# A nanobody against 8-oxo-dGTP diphosphatase

Target, 8-oxo-dGTP diphosphatase from Parapedobacter pyrenivorans: MLIVTCAVIIQHGKILICQRSSTMDLPLKWEFPGGKVEPGEDDALTIVREITEELHLEIEVVRRLQPVEHDYPAFRIRLVPFVARVIGGQLRLEEHADARWVTVDELAGYDWAPADVPIVEEVKGAIRF

Starting nanobody, numbered sequentially along the chain: QVQLQESGGGLVQAGGSLRLSCAASGRTSSITFTGWFRKAPGKEREFVAAILMIIDRIYYADSVKGRFAFSRDNAKNTVYLQMNSLKPEDTAVYYCVARERPRLPGFYFDVDFYWGQGTQVTVSS

Predicted complex (target, then binder):
Amino acid sequence: MLIVTCAVIIQHGKILICQRSSTMDLPLKWEFPGGKVEPGEDDALTIVREITEELHLEIEVVRRLQPVEHDYPAFRIRLVPFVARVIGGQLRLEEHADARWVTVDELAGYDWAPADVPIVEEVKGAIRF
Amino acid sequence: QVQLQESGGGLVQAGGSLRLSCAASGRTSSITFTGWFRKAPGKEREFVAAILMIIDRIYYADSVKGRFAFSRDNAKNTVYLQMNSLKPEDTAVYYCVARERPRLPGFYFDVDFYWGQGTQVTVSS
């Protein structure tokens, strides 16, 4: 089972969402950005590192959300989401096809990767901007 | 490939200091993360200090903040860990690590850390 983190990144009352590239698995699906946890790396360090690598943003983790376990055809993941805020850097996409700052109400309009769907629902119900 | 060579470990009394070095060789231009982890007997491997190269920011584990100082020499592809005010609890094998930027983000194409062989640090009471 892969341990993966993701970030619900908030700035100015909006949430950053990212579109996977056409060359990734789950091509063109929308996701909260993140990556694989390395042995000995805690989840919070992982998400800070992954966001700098993928987006050139520095984030501060605010709190953890409910982990999601999901079975894809080729692998099983445990996805650990964190709410975070931007504290530095400038957004630059290294691998994603697109990224958008959206309101909570706009989240439902996107074609989400399956593992991210429960996180979208938690954000809609639990997080006040 | 990236190869990492640690040096500078040893035995020191509590309150003392050591300086660890990690020289990187090989294909180093794509490294986005480099730093130090440690493994103590009976404990899980844990993060110590690292630099996130893209934003040029150094991070420390809470247990070492104010006592350890991370630095680098880009011309030599070397990072350092100055360890001051050492405690018996700092006794561990210290590993230098590095990571390349993933070519394709995703579950199939993620790149693992490169790990050094480790250097022993022993802090006696």
């Amino acid at each position: 089972m892969l341990i993966v983190t993701c970030a619900v990144i908030i700035q100015h009352g909006k949430i950053l969402i990212c579109q996977r590239s056409s060359t990734m698995d789950l091509p063109l699906k929308w996701e909260f950005p993140g990556g694989k946890v390395e042995p000995g790396e805690d989840d919070a360090l992982t998400i800070v590192r992954e966001i700098t690598e993928e987006l050139h943003l520095e984030i501060e983790v605010v709190r953890r959300l409910q982990p999601v376990e999901h079975d894809y055809p080729a692998f099983r993941i445990r996805l650990v989401p964190f709410v975070a805020r931007v504290i530095g850097g400038q957004l630059r996409l290294e691998e994603h096809a697109d990224a958008r700052w959206v309101t909570v109400d706009e989240l439902a309009g996107y074609d989400w990767a399956p593992a991210d769907v429960p996180i979208v629902e938690e954000v809609k119900g639990a997080i006040r901007f | 490939q990236v190869q990492l060579q640690e040096s500078g470990g040893g035995l020191v009394q509590a309150g003392g200091s050591l300086r660890l070095s990690c020289a990187a060789s090989g294909r180093t231009s794509s490294i986005t993360f480099t730093g130090w982890f440690r493994k103590a007997p009976g404990k899980e491997r844990e993060f110590v200090a690292a630099i996130l190269m893209i934003i040029d920011r150094i991070y420390y584990a809470d247990s070492v903040k104010g006592r350890f100082a991370f630095s680098r020499d880009n011309a030599k592809n070397t990072v350092y860990l100055q360890m001051n005010s050492l405690k018996p609890e700092d006794t561990a094998v210290y590993y230098c690590v590095a990571r390349e930027r993933p070519r394709l983000p995703g579950f199939y194409f993620d790149v693992d850390f490169y790990w050094g062989q480790g250097t022993q640090v022993t802090v006696s009471s």

All structures were computed, and the binding outcomes are predictions drawn from them, not measurements.

## The CDR3 loop

The first variant carried Leu104Lys in CDR3. The starting nanobody had no reliable pose, so the leucine's partners were unknown. Once the mutation was made, the binder was predicted to bind better, and it became the running best. Lys104 held no steady contact with the target, so the contacts did not explain the gain.

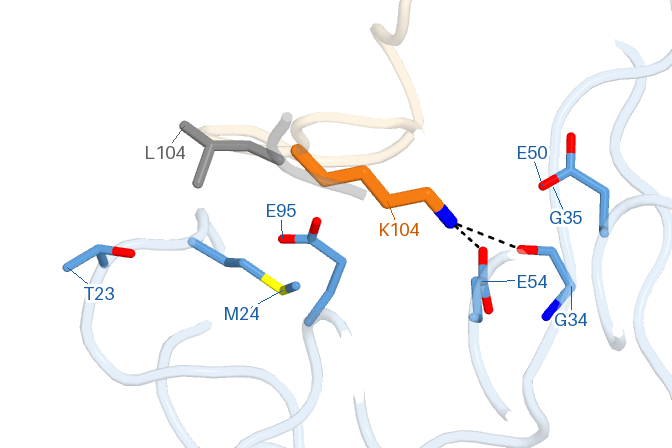
Leu104Lys, with the old side chain gray, the new one orange, and target residues including Met24, Glu54 and Glu95 blue. These views use one predicted model apiece and draw its polar contacts as dashes; a bond that most other predictions lack is treated as absent in the text.

Gly106Lys + Val111Ser changed a glycine whose backbone hydrogen-bonded to target Arg20 and a valine that grazed target Glu38. Introducing the pair gave an improvement in predicted binding, and both were kept. Lys106 found no stable partner, and Ser111 still only grazed Glu38. Binder Asp110 no longer sat close to Glu38, so relief of charge repulsion may have helped.

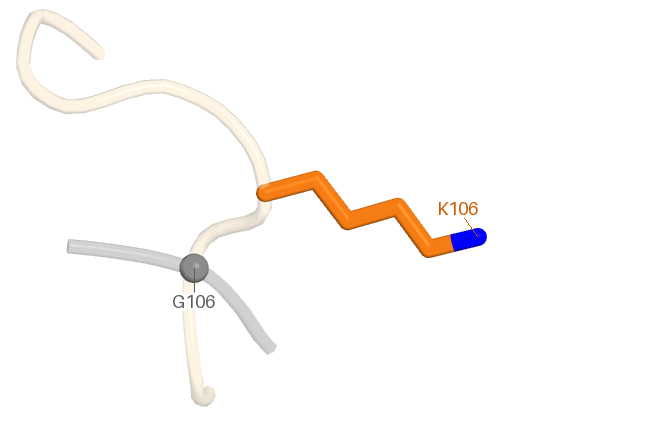
Gly106Lys, with the old binder laid onto the new pose.

Tyr108Lys + Phe113Glu put charges in place of two aromatic rings, the first resting on target Leu2 and the second on target Glu38 and Glu41. The variant was predicted to leave the binder far less able to bind, and was dropped. No reliable pose remained. Lost packing and a new acid beside two glutamates were both possible causes.

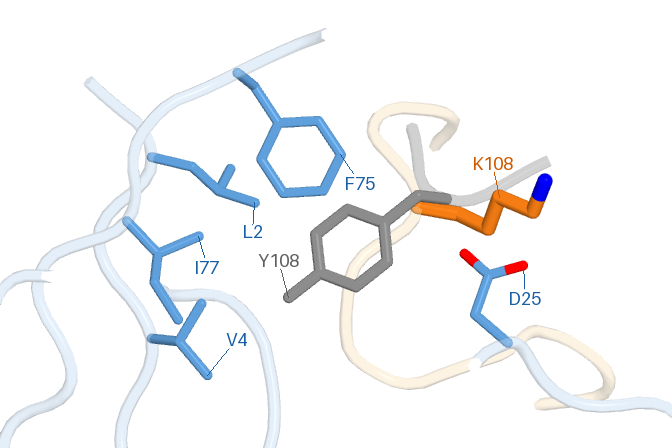
Tyr108Lys with target Leu2, Val4, Phe75 and Ile77.

Phe113Pro alone removed the ring lying against target Glu38 and Glu41. With it in place, the binder was expected to bind far worse, so Phe113 stayed. The modelled complex again lacked a dependable pose. Proline offers little packing surface and restricts the backbone, and either could have mattered.

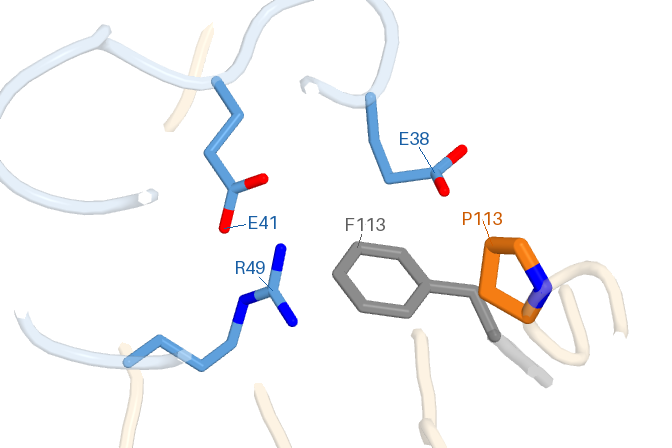
Phe113Pro with target Glu38, Glu41 and Arg49.

## CDR1 and CDR2 along the target helix

Next came Phe33Val + Ile55Tyr. In CDR1, Phe33 had leaned on Leu45 and Arg49 of a target helix, while Ile55 in CDR2 met target Thr52 and Glu58. The pair tended to leave predicted binding alone and was not kept. Val33 only brushed target Glu53, but Tyr55 hydrogen-bonded to the backbone of target His56 and lay against His56, Glu58 and Gly89. Binder Tyr59 traded its hydrogen bond to Glu58 for contact with Leu45. Gains and losses may have cancelled.

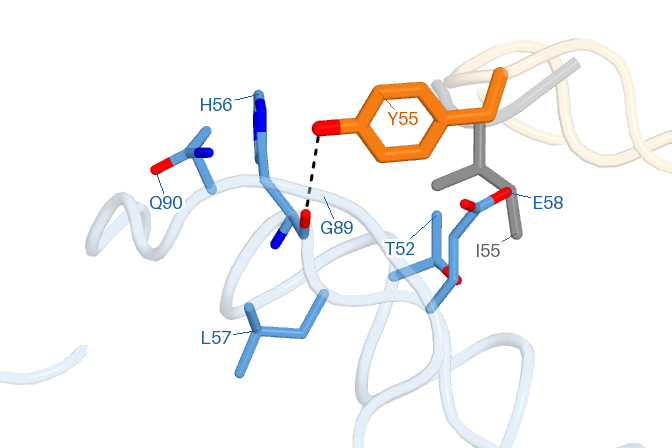
Ile55Tyr with target Thr52, His56, Glu58 and Gly89.

## CDR3 and the target's charged surface

Lys104Val replaced a lysine that by now lightly touched target Glu95. With this mutation made, the binder was predicted to bind about equally well, and Lys104 stayed. Valine had no lasting contact, and the result suggested that the earlier gain here did not require a positive charge.

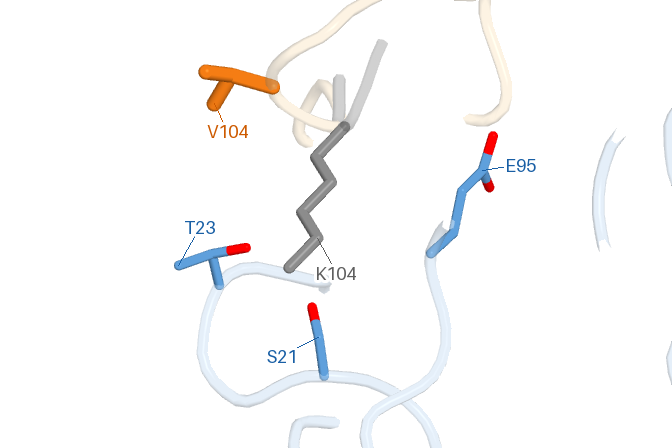
Lys104Val with target Ser21, Thr23 and Glu95.

Ser111His + Phe113Lys altered the serine that skimmed target Glu38 and the ring that covered Glu38 and Glu41. Introducing them brought a decline in predicted binding, and neither was kept. His111 had no steady partner, Lys113 formed a salt bridge with Glu38, and the backbone of binder Lys106 gained a hydrogen bond to target Arg20. An exposed ion pair may have been a poor substitute for the ring's broader contact.

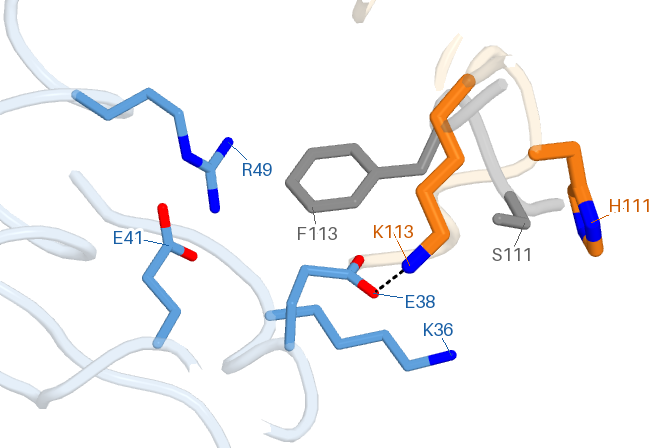
Ser111His + Phe113Lys with target Lys36, Glu38, Glu41 and Arg49.

Pro105Lys + Asp110Gly replaced a proline with no regular partner and an aspartate at the edge of target Lys36. The variant was predicted to leave the binder better able to bind, and became the running best. Lys105 made no steady contact, while the Gly110 backbone hydrogen-bonded to Lys36. A more pliable loop, or a more positive one facing an acidic surface, could have been responsible, though neither mutation was tested alone.

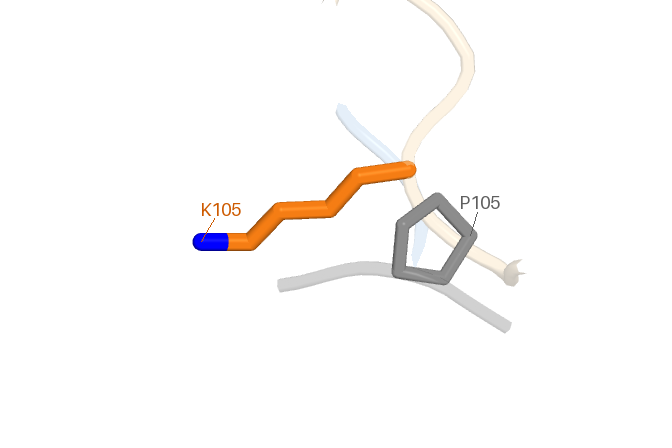
Pro105Lys in close-up.

Arg99His changed a residue that formed salt bridges with target Glu38, Glu50 and Glu53 while lying against the like-charged target Arg49. With histidine in place, modelled binding was about the same, and Arg99 was retained. His99 hydrogen-bonded to Arg49 and Glu53. Those bonds and reduced repulsion plausibly offset the lost salt bridges.

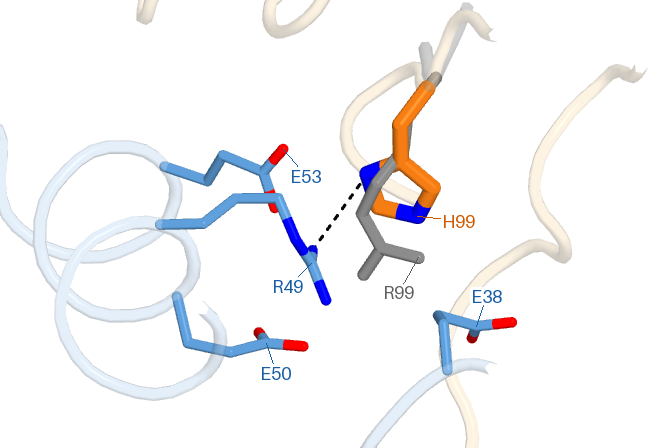
Arg99His with target Glu38, Arg49, Glu50 and Glu53.

In Pro102Lys + Phe107Arg, the proline had rested on target Glu53 and Glu95, and the phenylalanine among target Leu2, Asp25, Leu26, Tyr72 and Phe75. The pair tended to leave computed binding unchanged and was set aside. Lys102 only grazed Glu95, and Arg107 only grazed target Lys36. The contacts did not explain why losing so much packing cost so little.

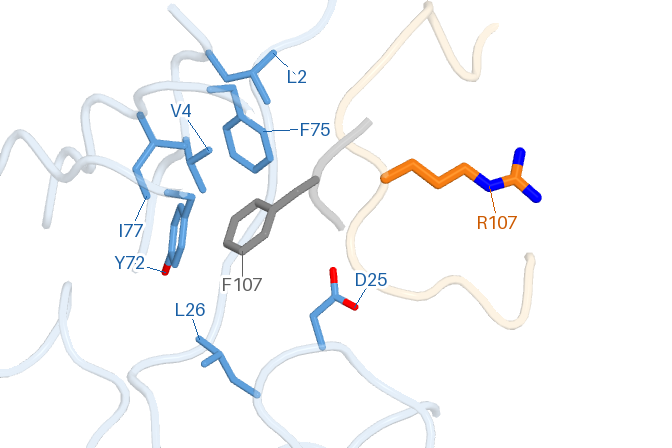
Phe107Arg with target Leu2, Asp25, Leu26, Tyr72 and Phe75.

## The target helix and the strand beyond it

Ile54Leu reshaped a CDR2 side chain seated against target Glu53 and His56. When it was made, the binder was predicted to bind worse, so Ile54 stayed. Leu54 kept His56 but lost Glu53. Since the two side chains are the same size, isoleucine's branch near the backbone probably fitted this spot better.

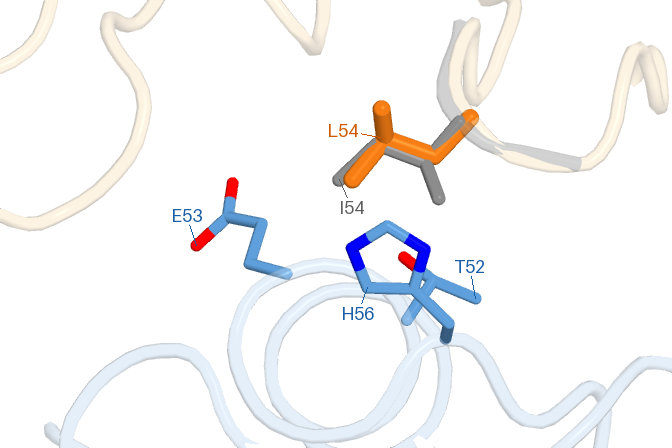
Ile54Leu with target Thr52, Glu53 and His56.

Phe33His + Arg99Lys changed two residues that touched target Arg49, the arginine also bridging target Glu38, Glu50 and Glu53. Introducing both produced a large decline in predicted binding, and they were discarded. No trustworthy pose emerged. Lysine keeps the charge but may not reproduce the hydrogen bonding of arginine or histidine, and position 33 may prefer a nonpolar residue. The two effects could not be separated.

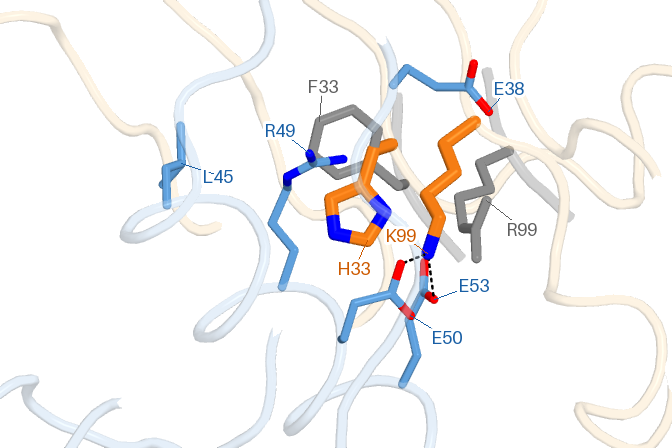
Phe33His + Arg99Lys with target Glu38, Leu45, Arg49, Glu50 and Glu53.

Arg57Lys + Tyr59Leu lay in CDR2, where the arginine formed a salt bridge with target Glu58 and the tyrosine hydrogen-bonded to Glu58 and touched target Val48. The variant was predicted to leave the binder better able to bind, and was carried forward. Lys57 preserved the salt bridge, Leu59 just reached target Leu45, and binder Leu52 lost contact with Val48. These sparser contacts did not account for the improvement.

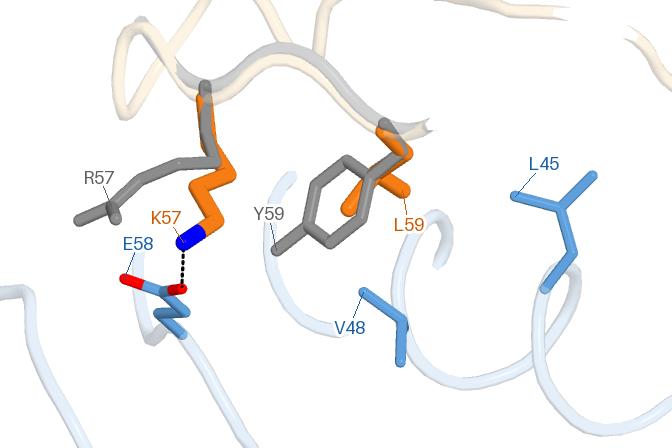
Arg57Lys + Tyr59Leu with target Leu45, Val48 and Glu58.

## The basic and aromatic residues of CDR3

Arg101Pro + Phe109Pro placed two prolines in CDR3. Arg101 had hydrogen-bonded to the backbone of target Glu53 and formed a salt bridge with target Glu95, while Phe109 lay on target Leu2 and Phe75. With both in place, the binder was expected to bind about the same, and the running best stood. Pro101 kept only packing against Glu53, Pro109 brushed Leu2, and binder Thr32 lost its packing on Glu53. In possible compensation, binder Lys105 hydrogen-bonded to the backbone of target Gly34, and binder Phe107 reached Leu2.

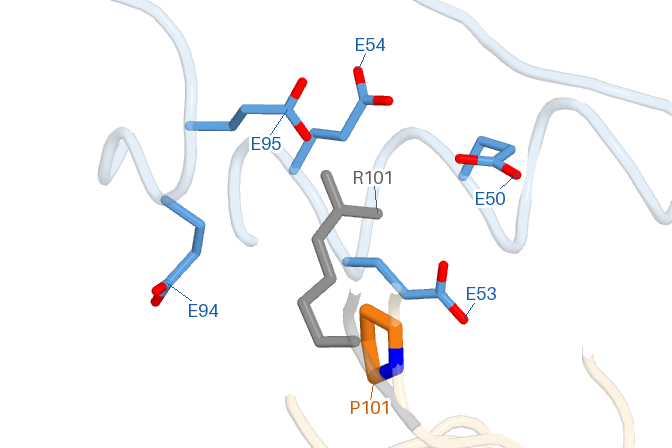
Arg101Pro with target Glu53, Glu54, Glu94 and Glu95.

Arg99His + Lys105Thr again removed the arginine bridging target Glu38, Glu50 and Glu53, along with a lysine that skimmed target Met24 and Asp25. This pair tended to leave predicted binding where it was and was not adopted. His99 again hydrogen-bonded to target Arg49 and Glu53, Thr105 grazed Asp25, and binder Asp112 gained a salt bridge with target Lys36. Histidine again seemed a workable substitute.

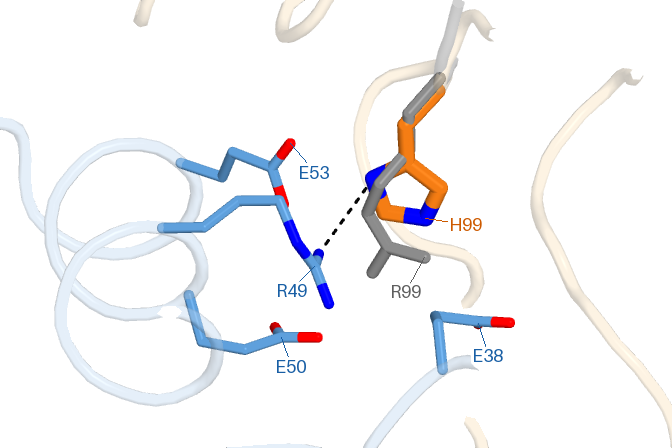
Arg99His with target Glu38, Arg49, Glu50 and Glu53.

Arg101Pro was then tried alone, removing the arginine's links to target Glu95 and the Glu53 backbone. With only this mutation made, the binder was predicted to bind far worse, and it was rejected. No reliable pose was found. Because the same proline had been tolerated alongside Phe109Pro, that second mutation may have allowed a loop arrangement that did not depend on the arginine.

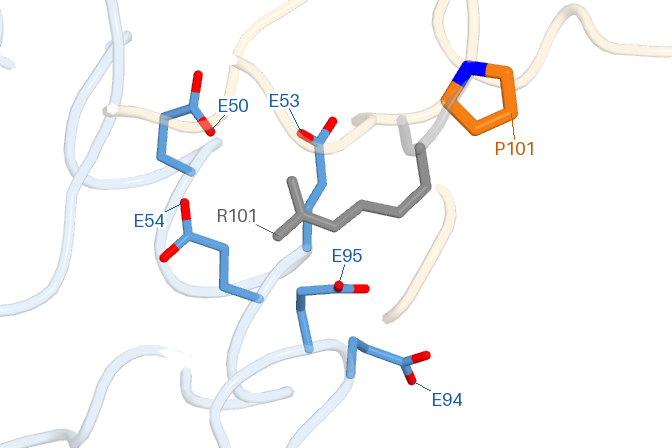
Arg101Pro with target Glu50, Glu53, Glu54 and Glu95.

Tyr108Trp + Phe113Ile changed a tyrosine whose backbone hydrogen-bonded to target Lys36 and a ring that now spanned target Glu38, Glu41 and Arg49. Introducing the pair led to a decline in predicted binding, and it was dropped. Trp108 lay against target Val4, Gly35 and Lys36, but Ile113 reached only Glu38. Binder Gly110 and Asp112 lost their backbone hydrogen bonds to Lys36 and Glu38, and binder Thr32 its packing on target Glu53. The loop had probably become less well seated.

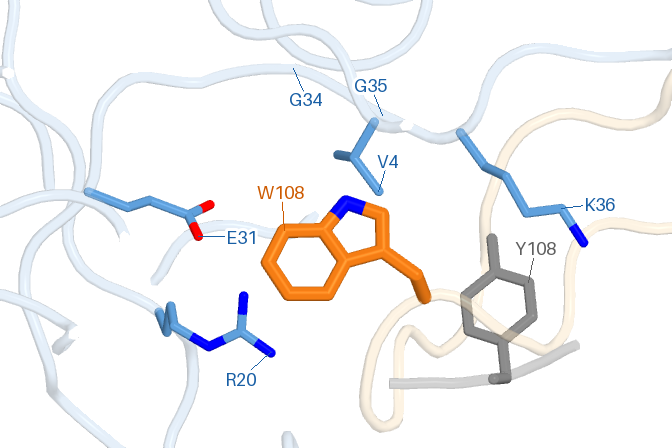
Tyr108Trp with target Val4, Gly35 and Lys36.

Arg101Tyr + Phe113Ile replaced the arginine engaging target Glu53 and Glu95, and the ring on target Glu38, Glu41 and Arg49. The variant was predicted to leave the binder far less able to bind, and was not kept. Tyr101 sat among target Glu53, Glu54, Glu94 and Glu95, hydrogen-bonding to the last, while Ile113 touched only Glu38. Binder Arg103 gained a salt bridge with target Glu50, but binder Thr32, Tyr108 and Phe109 lost contacts with target Glu53, Lys36 and Leu2, respectively. Losing a charge in this acidic patch may have compounded the loss of the ring.

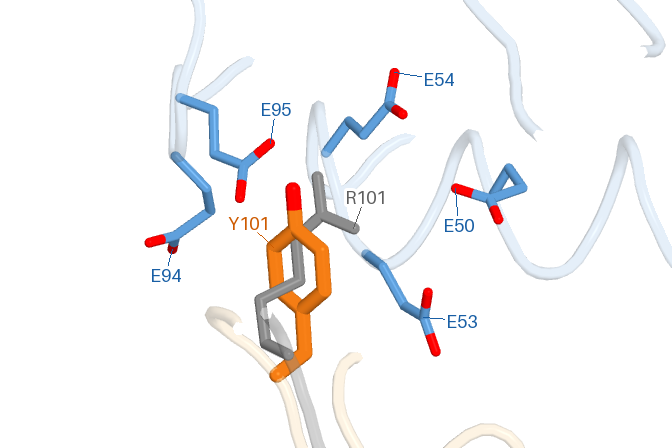
Arg101Tyr with target Glu53, Glu54, Glu94 and Glu95.

## The whole interface

The best design overall carried Arg57Lys + Tyr59Leu + Leu104Lys + Pro105Lys + Gly106Lys + Asp110Gly + Val111Ser. It was predicted to bind far better than the start, with a confidently modelled interface.

Final sequence: QVQLQESGGGLVQAGGSLRLSCAASGRTSSITFTGWFRKAPGKEREFVAAILMIIDKILYADSVKGRFAFSRDNAKNTVYLQMNSLKPEDTAVYYCVARERPRKKKFYFGSDFYWGQGTQVTVSS

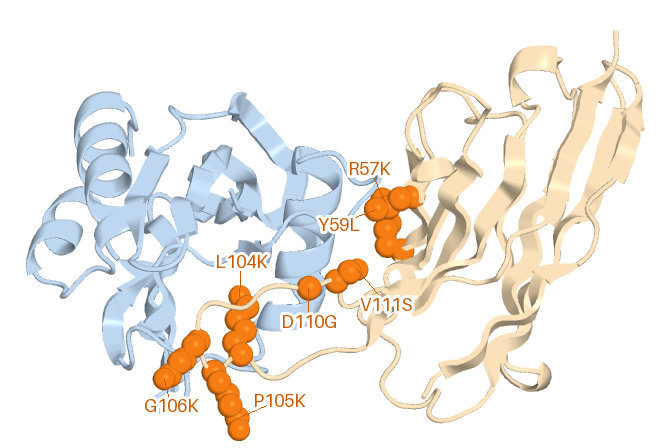
The final complex, with the target pale blue, the binder pale orange and side chains that differ from the start as orange spheres.

The predictions favored basic side chains facing the target's glutamates: binder Lys57 at Glu58, Arg101 at Glu95, and Arg99 among Glu38, Glu50 and Glu53, where a hydrogen-bonding histidine also served. They also favored a more positive CDR3 with small residues at 110 and 111, although those changes came in pairs. That loop held target Lys36 and Glu38 through backbone hydrogen bonds from Tyr108, Gly110 and Asp112.

For packing, they favored binder Phe113 across target Glu38, Glu41 and Arg49, and binder Ile54 against target Glu53 and His56. Binder Phe33, Phe107 and Phe109 added contact, but each was replaced without net cost in one paired variant. Framework Phe37 and Phe47 also touched the target and were never varied.

The changes to avoid, by these predictions, were leucine at binder position 54, His33 together with Lys99, and any of the tested replacements of Phe113, though only proline was tried alone there. Removing Arg101 was also disfavored, having been tolerated only when proline entered at both 101 and 109.